# Editing a minibinder against a Chitinophaga DUF2383 protein

The target is a DUF2383 domain-containing protein from Chitinophaga.

Target sequence: MQLNEKLLEALNDLVRINRDRVEGYRKAIDQTDDADLKALFQRMAEESNTYIEQLNKLLIESGEETQGQSTIYGKIYRTWMDVKATFSGHDRHSILSACEYGEAAAQRTYEEILRSSIPMPYSVRELIANQKGALRGSRETVRTYRDLEKIPH

Starting binder sequence: SEPEDQAEDEEAMAELTEALRRYRENPDDPDVLRRLLRALRRQIRAVRRNIRELRRRARAAGSGRPSPPEEFLRPLLRGFEEAYQRVYRRLNQ

A model of the two together, with the target as the first chain:
Amino acid sequence: MQLNEKLLEALNDLVRINRDRVEGYRKAIDQTDDADLKALFQRMAEESNTYIEQLNKLLIESGEETQGQSTIYGKIYRTWMDVKATFSGHDRHSILSACEYGEAAAQRTYEEILRSSIPMPYSVRELIANQKGALRGSRETVRTYRDLEKIPH
Amino acid sequence: SEPEDQAEDEEAMAELTEALRRYRENPDDPDVLRRLLRALRRQIRAVRRNIRELRRRARAAGSGRPSPPEEFLRPLLRGFEEAYQRVYRRLNQ
Repeated sequence: MQLNEKLLEALNDLVRINRDRVEGYRKAIDQTDDADLKALFQRMAEESNTYIEQLNKLLIESGEETQGQSTIYGKIYRTWMDVKATFSGHDRHSILSACEYGEAAAQRTYEEILRSSIPMPYSVRELIANQKGALRGSRETVRTYRDLEKIPH
Repeated sequence: SEPEDQAEDEEAMAELTEALRRYRENPDDPDVLRRLLRALRRQIRAVRRNIRELRRRARAAGSGRPSPPEEFLRPLLRGFEEAYQRVYRRLNQ
């Protein structure tokens, strides 16, 4: 499949944001002692690994080398997660709030690409839209977990 | 970005990580607090540089809007700045 250069750049951006999402949830897993949160975050990371595989398949079929590295922005985000945990604690609400913030960034990246004038095949547009829709559901799950938390004491 | 900028970004993050570790161990030690302030200031400068570069690239591409990475970094910058002010107040109490 021959894809135009702007679309290839957009697909690589989506790979990078999903890689950052994987690493962000790995950080969150390390910050929590709660088994249910570890399981949730592991599922979120696995979701993004699936999306990376789907996106890389398109890139490989176009004759491109895959570019799955985390971004410097993702590293800054994970450093911020450490700062937040140090001053706000490792409680469930604090960790989930940081994760929800990362989910918002993924949504904005997908939205910007789908809103763009970049020409793309219907199958590619449908893939990106389906990933965005699933990620929206994942963000809502994180919000639900966060909002169930109380600060009783 | 330039190789020197990437090295500075990595060093700023590493320094902050170590300063946070020391802070968690000795949160009332003034030398620990001063180290943490320096590390936070270094991190703030690095994030501001990244935002400026992203803004320049967006303008070069003809965009009048912040790119998604810029929108992502700005609240994180505020978070680092708030942490700085919090530590600053503790050191001066």

Every structure and binding outcome here is computed rather than measured.

## 1. M13Q/E71K

In the binder, M13 on helix 1 rests against target K75 and I76, while E71 on helix 3 forms a salt bridge with target R108. Is M13Q/E71K a gain-of-affinity mutant?

Prediction: Yes, modelled affinity improves, and this becomes the running best. Q13 keeps only target K75, and K71 gives up the salt bridge and merely grazes target Y101. These thinner contacts do not explain the gain.

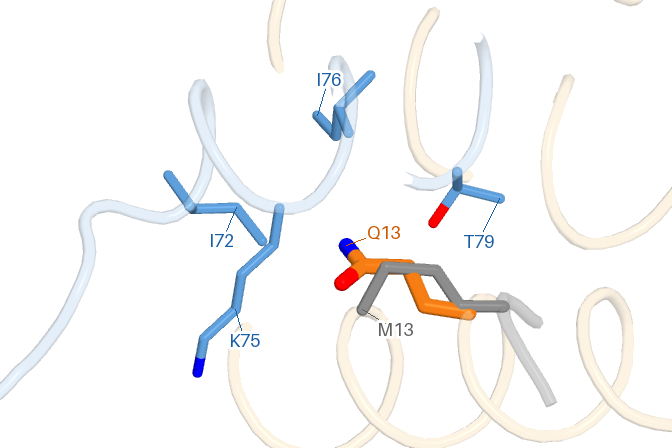
M13Q beside target K75 and I76, with the old side chain gray, the new one orange and target residues blue. Only one of the repeated predictions is pictured each time, with dashes for its possible hydrogen bonds; the text follows the consensus of the predictions, so the two can differ.

## 2. R24K/P75E

Binder R24 on helix 1 hydrogen-bonds to target T86, and P75 on helix 3 touches target Y101. Might R24K/P75E be expected to bind more poorly?

Prediction: Yes, poorer binding is expected, and the mutant is dropped. E75 gains a hydrogen bond to target Y101 and a salt bridge to target R108. However, K24 loses the bond to target T86, and binder F72 its backbone bond to target Y101, which may outweigh those gains.

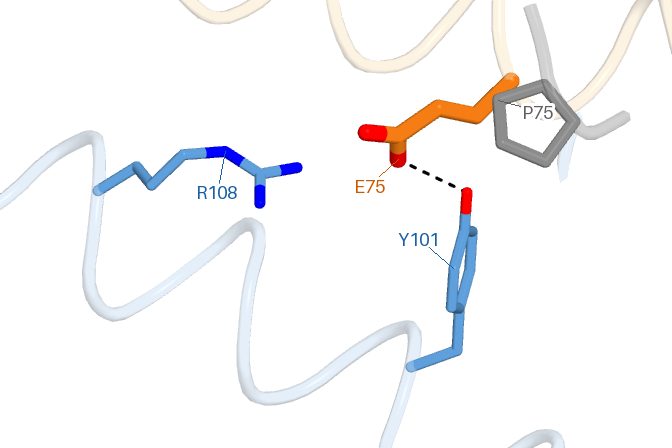
P75E beside target Y101 and R108.

## 3. Q6F/E8D/A83P

Binder loop residues Q6 and E8 make no steady contact, while A83 on helix 3 meets target F87. Is Q6F/E8D/A83P better, worse or the same as the running best?

Prediction: About the same in computed binding, so the edits are not kept. F6 reaches target I72, D8 stays free and P83 adds target V83. Possibly offsetting this, binder L76 leaves target I76 and binder R86 loses its hydrogen bond to the target F87 backbone.

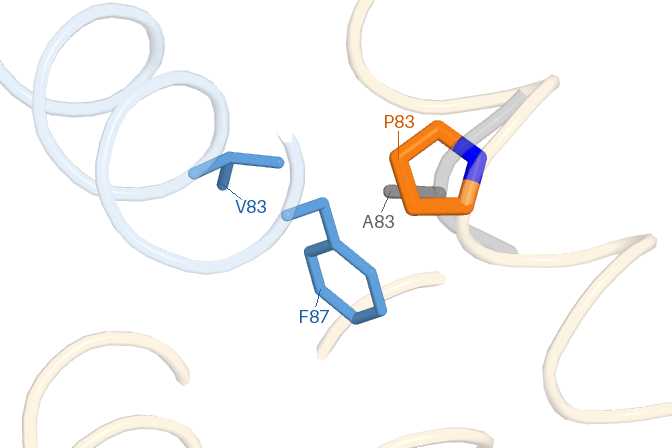
A83P beside target V83 and F87.

## 4. Q13M/P68E/L73H

Binder Q13 touches target K75. On helix 3, P68 meets target R108, and L73 lies against target Y73 and I76. True or false: with Q13M/P68E/L73H, the binder no longer binds as well as the running best?

Prediction: True, it should bind far less well, and is discarded. M13 adds target I76 and T79, and E68 pairs with target R108 but approaches the negative target E112. H73 loses target I76. Charge repulsion and a polar histidine in a hydrophobic patch are both plausible causes.

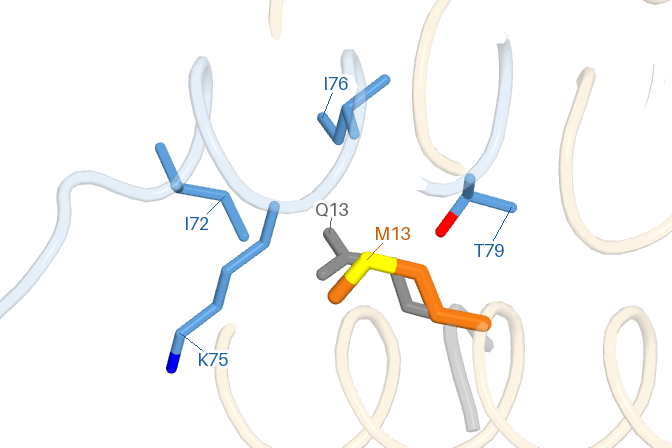
Q13M beside target K75, I76 and T79.

## 5. L40P/V47F/R86K

On binder helix 2, L40 grazes target V83 and V47 touches target I76. Binder R86 hydrogen-bonds to the target F87 backbone. If we make L40P/V47F/R86K, do we lose affinity?

Prediction: Yes, predicted affinity falls sharply, and the running best stands. P40 and K86 make no steady contact, while F47 spreads over target I72, K75, I76 and T79. Binder D9, E10 and Q13 lose their contacts, perhaps displaced by the ring. Proline may also distort helix 2.

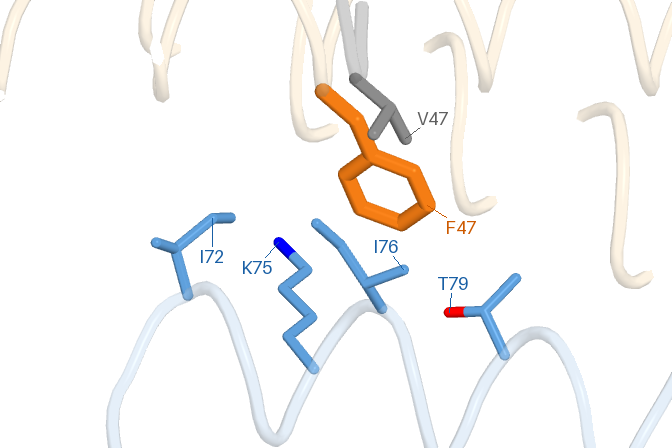
V47F beside target I72, K75, I76 and T79, with the old binder laid onto the new pose.

## 6. E8D/L40F/A83P

Binder E8 has no steady partner, L40 only brushes target V83, and A83 meets target F87. Evaluate E8D/L40F/A83P: better binder, worse binder or equivalent?

Prediction: A better binder in the model, and the new running best. D8 remains free, while F40 and P83 each settle against target V83 and F87. Since E8D/A83P brought no gain alongside Q6F, the likeliest contributor is F40, whose ring reaches a hydrophobic patch that leucine hardly did.

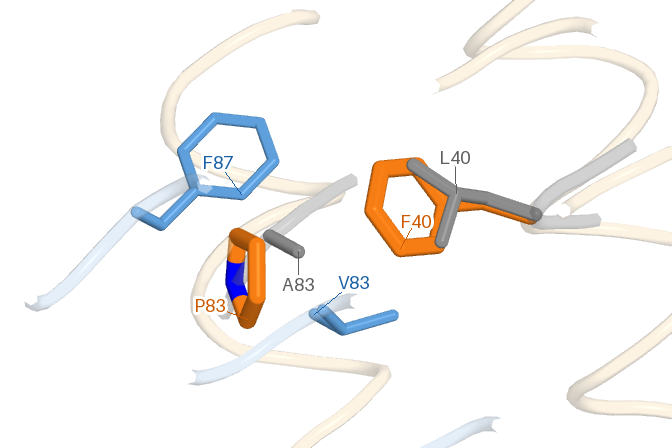
A83P and L40F beside target V83 and F87.

## 7. Y23F/N50I

Binder Y23 on helix 1 lies against target T86 and F87, and N50 on helix 2 against target Y73. Does Y23F/N50I bring a gain of affinity?

Prediction: No, computed affinity is essentially unchanged, and neither edit is kept. F23 holds the same partners, suggesting that the hydroxyl is dispensable. I50 only skims target I72, Y73 and I76.

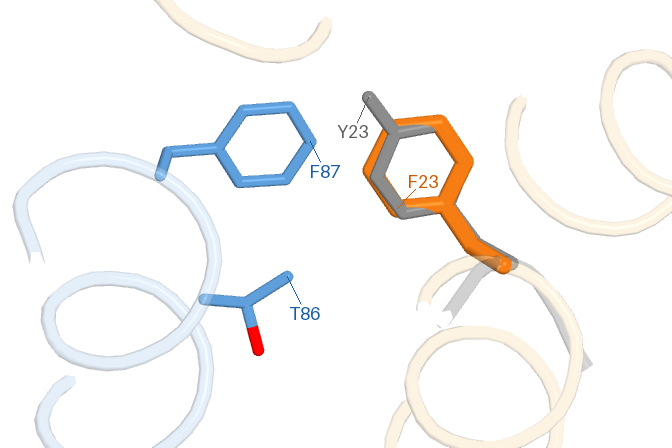
Y23F beside target T86 and F87.

## 8. Q13R/A14E/T17R

Along binder helix 1, Q13 touches target K75, A14 has no steady partner and T17 grazes target D82. Might Q13R/A14E/T17R be expected to bind more poorly?

Prediction: No, similar binding is expected, and the running best stays. R13 adds target T79 but sits near the positive target K75. E14 stays free, and R17 brushes target T79 and D82. Binder E10 loses its salt bridge to target K75, so gains and losses may cancel.

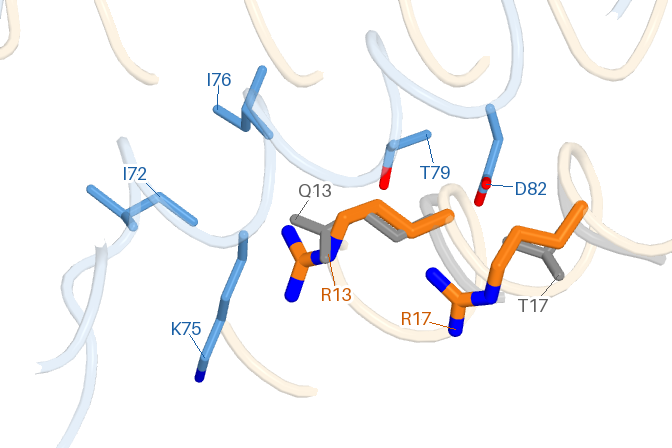
Q13R and T17R beside target K75, T79 and D82.

## 9. P69Q/K71E

On binder helix 3, P69 rests on target Y73, and K71 now lies against target R108. Is P69Q/K71E better, worse or the same for binding?

Prediction: About the same in the model, so it is not adopted. Q69 retains target Y73, and E71 restores the salt bridge with target R108. That bridge appears to be worth little, as is common when water competes for charged groups.

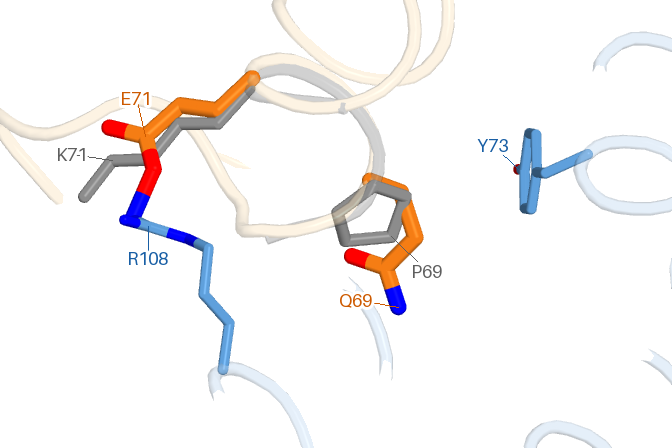
K71E and P69Q beside target Y73 and R108.

## 10. D9M/E10W/L76W

Binder loop residue D9 touches target I72, and E10 pairs with target K75. On helix 3, L76 nestles among target Y77, W80 and Y101. True or false: D9M/E10W/L76W binds less well than the running best?

Prediction: True, modelled binding is far weaker, and the mutant is dropped. M9 adds target I76, W10 touches target K75 without a salt bridge, and W76 adds target Y73 and I76. Binder F72 loses target Y73 and binder L73 loses target I76, suggesting that W76 crowds its neighbours.

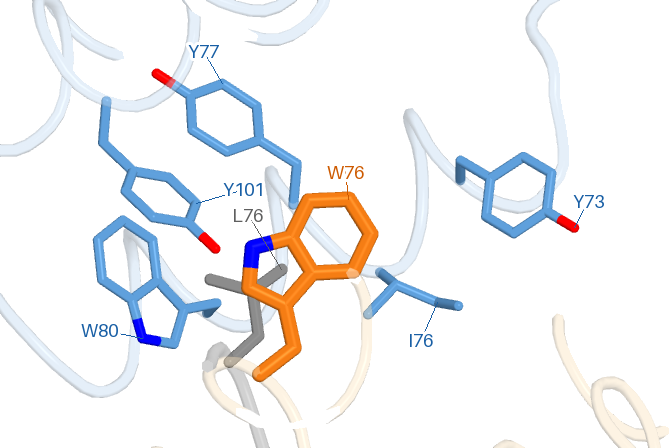
L76W among target Y73, I76, Y77, W80 and Y101.

## 11. E10L/F40L/P83A

Binder E10 forms a salt bridge with target K75, while F40 and P83 cover target V83 and F87. If we make E10L/F40L/P83A, do we lose affinity?

Prediction: Yes, predicted affinity falls, so the old residues stay. L10 touches target K75 but cannot pair with its charge, L40 hardly reaches target V83, and A83 keeps only target F87. Thinner hydrophobic cover probably contributes, though the lost bridge may too.

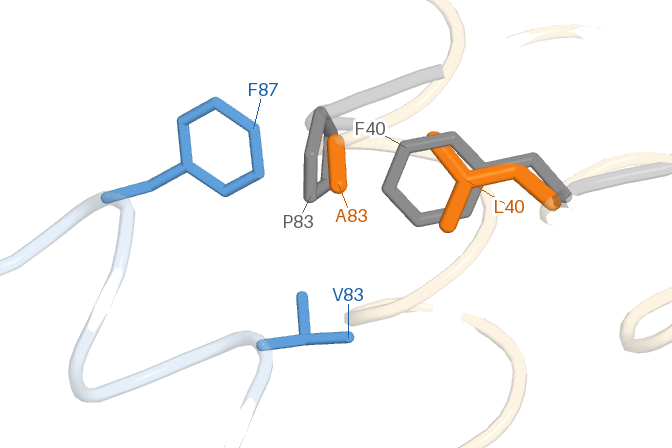
P83A and F40L beside target V83 and F87.

## 12. Y23N/R24G/R57S

Binder Y23 lies against target T86 and F87, R24 hydrogen-bonds to target T86, and R57 on helix 2 grazes target Y73. Evaluate Y23N/R24G/R57S: better, worse or equivalent?

Prediction: A far worse binder by computation, and it is discarded. The model cannot place it reliably on the target, so its contacts are unknown. Losing the ring at 23 and putting flexible glycine at 24 may undo this end of helix 1.

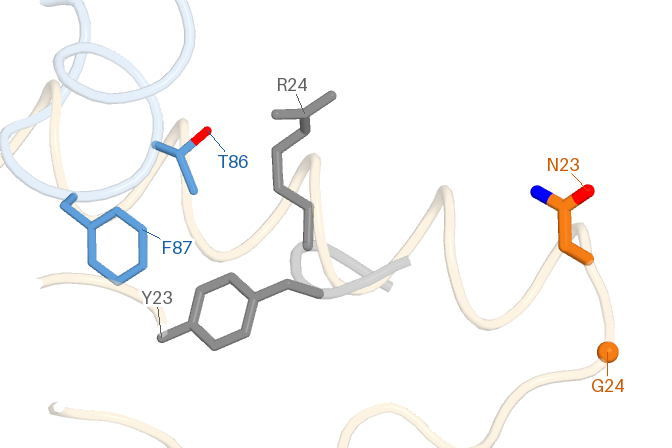
Y23N and R24G beside target T86 and F87, with the mutant laid onto the earlier design's pose.

## 13. F40V/P69K/L76Y

Binder F40 covers target V83 and F87, P69 meets target Y73, and L76 sits among target Y77, W80 and Y101. Is F40V/P69K/L76Y a gain-of-affinity mutant?

Prediction: No, computed affinity drops steeply, and the running best holds. V40 loses steady contact, while K69 pairs with target D13 but nears the positive target R16. Y76 adds target I76, and binder F72 no longer lies against target Y101. Too little bulk at 40 and too much at 76 could both matter.

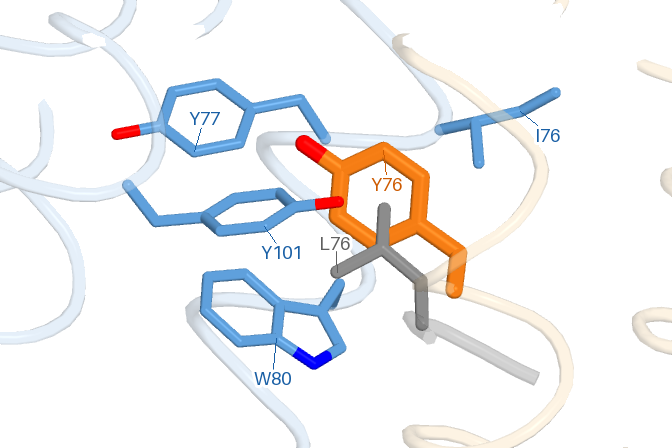
L76Y among target I76, Y77, W80 and Y101.

## 14. K71R/L73I/P83V

On binder helix 3, K71 touches target R108, L73 meets target Y73 and I76, and P83 meets target V83 and F87. Might K71R/L73I/P83V be expected to bind more poorly?

Prediction: Yes, much poorer binding is expected, and it is dropped. R71 sits near the like-charged target R108, I73 keeps its partners, and the new valine adds target W80. Binder L54 and P69 lose target Y73, and binder F72 loses target Y77. The beta-branched side chains may shift how helix 3 sits.

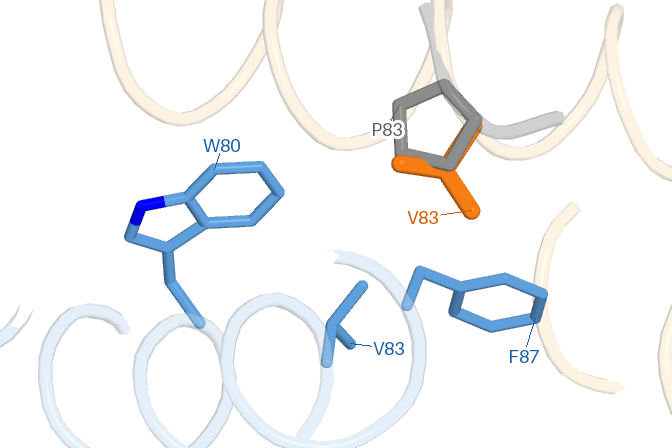
P83V beside target W80, V83 and F87.

## 15. E10Q/L76V

Binder E10 pairs with target K75, and L76 contacts target Y77, W80 and Y101. Is E10Q/L76V better, worse or the same as the running best?

Prediction: Worse in predicted binding, and not kept. Neutral Q10 only brushes target K75, V76 loses target Y77, and binder F72 loses target Y73. Valine may be too short for this aromatic pocket, though its effect cannot be separated from that of E10Q.

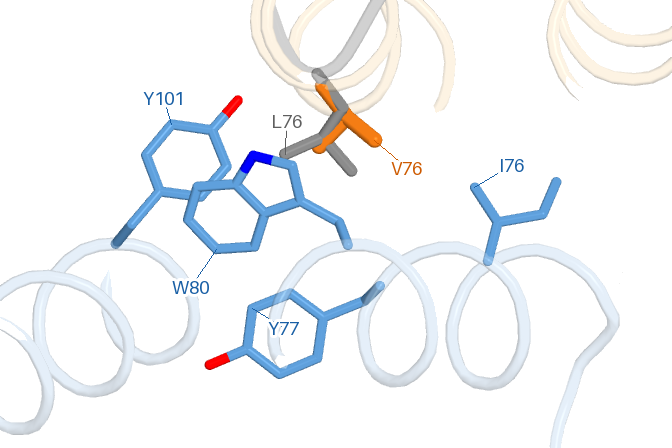
L76V among target I76, Y77, W80 and Y101.

## 16. L20H/L54A/L76I

Binder L20 on helix 1 touches target D82, V83 and T86, L54 on helix 2 meets target Y73, and L76 occupies the aromatic pocket. True or false: L20H/L54A/L76I binds less well than the running best?

Prediction: True, modelled binding weakens, and the leucines stay. H20 hydrogen-bonds to target T86 but loses target V83, A54 makes no steady contact, and the new isoleucine keeps target Y77, W80 and Y101. Lost hydrophobic contact at 20 and 54 is a likely cost.

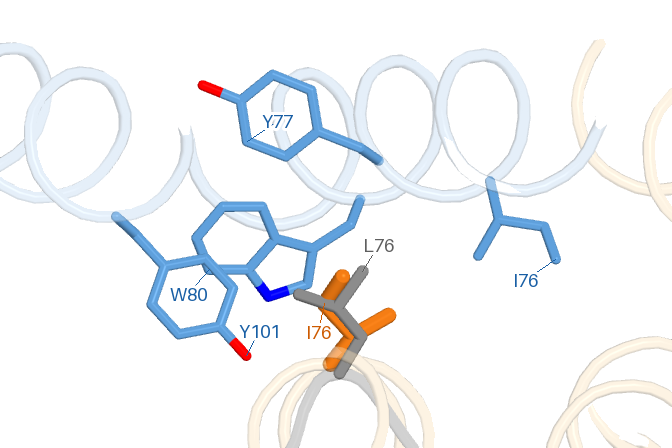
L76I among target I76, Y77, W80 and Y101.

## 17. Q6F/Q13R/N50I

Binder Q6 has no steady partner, Q13 touches target K75 and N50 meets target Y73. If we make Q6F/Q13R/N50I, do we lose affinity?

Prediction: No, we gain predicted affinity, and this becomes the running best. I50 settles on target I72, which F6 also grazes. R13 lies along target K75 and I76 despite the like charge, and binder L76 regains target I76, though binder E10 loses its salt bridge. Each edit appeared earlier in a neutral mutant, so the benefit may come from jointly covering these target isoleucines.

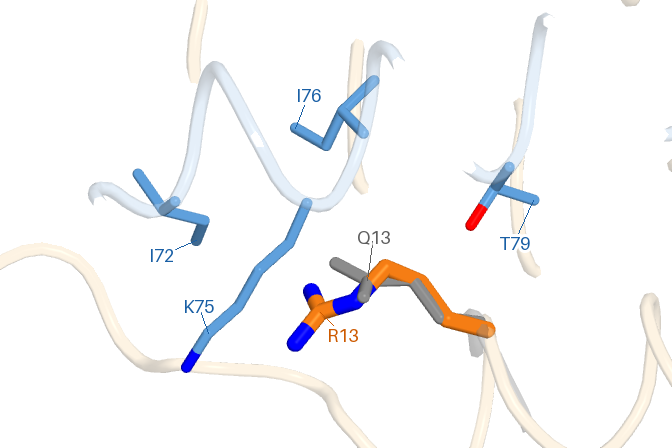
Q13R beside target I72, K75 and I76.

## 18. Y23R/F80M/R86I

Binder Y23 rests on target T86 and F87. On helix 3, F80 spans target I76, T79, W80 and V83, while R86 now only grazes target F87. Evaluate Y23R/F80M/R86I: better, worse or equivalent?

Prediction: A worse binder in the model, and not adopted. R23 keeps only target T86, M80 keeps only target T79 and W80, and I86 has no steady partner. Binder R24 also loses target T86. The aromatic rings probably cover this surface better than flexible chains do.

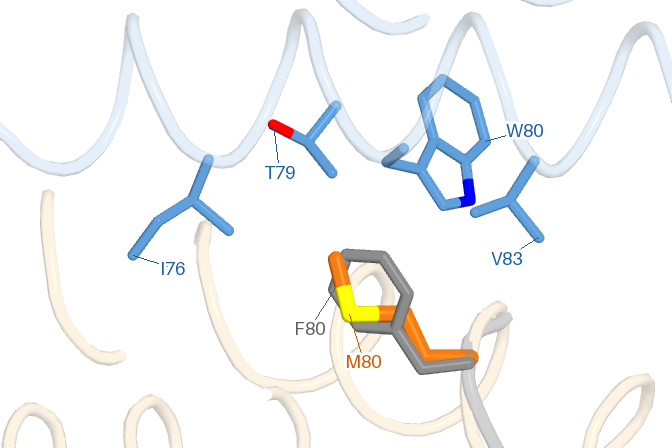
F80M beside target I76, T79, W80 and V83.

## What this target wants from a binder

The overall best is mutant 17, which carries Q6F/E8D/M13R/L40F/N50I/E71K/A83P relative to the start. It is predicted to bind far better than the starting design, with a confidently modelled interface.

Final binder sequence: SEPEDFADDEEARAELTEALRRYRENPDDPDVLRRLLRAFRRQIRAVRRIIRELRRRARAAGSGRPSPPEKFLRPLLRGFEEPYQRVYRRLNQ

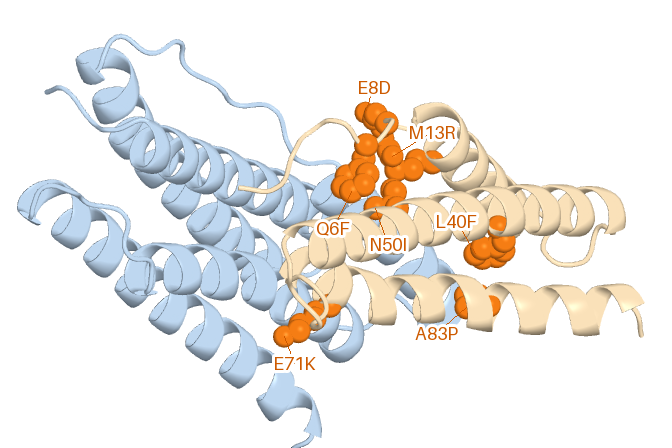
The final complex, with the target pale blue, the binder pale orange and side chains that differ from the start as orange spheres.

The predictions favor hydrophobic cover along the target's helical face from I72 to F87, although the edits came in groups and each preference is an inference. Around target V83, T86 and F87, they favor aromatic rings at binder positions 23, 40 and 80, leucine at 20, proline at 83 and a hydrogen-bonding arginine at 24.

Around target Y73, I76, Y77, W80 and Y101, they favor leucines at binder positions 54, 73 and 76, with binder F72 left well seated. Near target I72 and I76, they favor keeping binder V47 small and combining F6, R13 and I50.

Salt bridges from binder positions 10 and 71 appear dispensable, and extra contacts alone do not ensure better predicted binding. The predictions argue against larger rings or shorter chains at binder position 76, histidine in place of interface leucines, proline at 40, and stripping the side chains that hold target T86 and F87.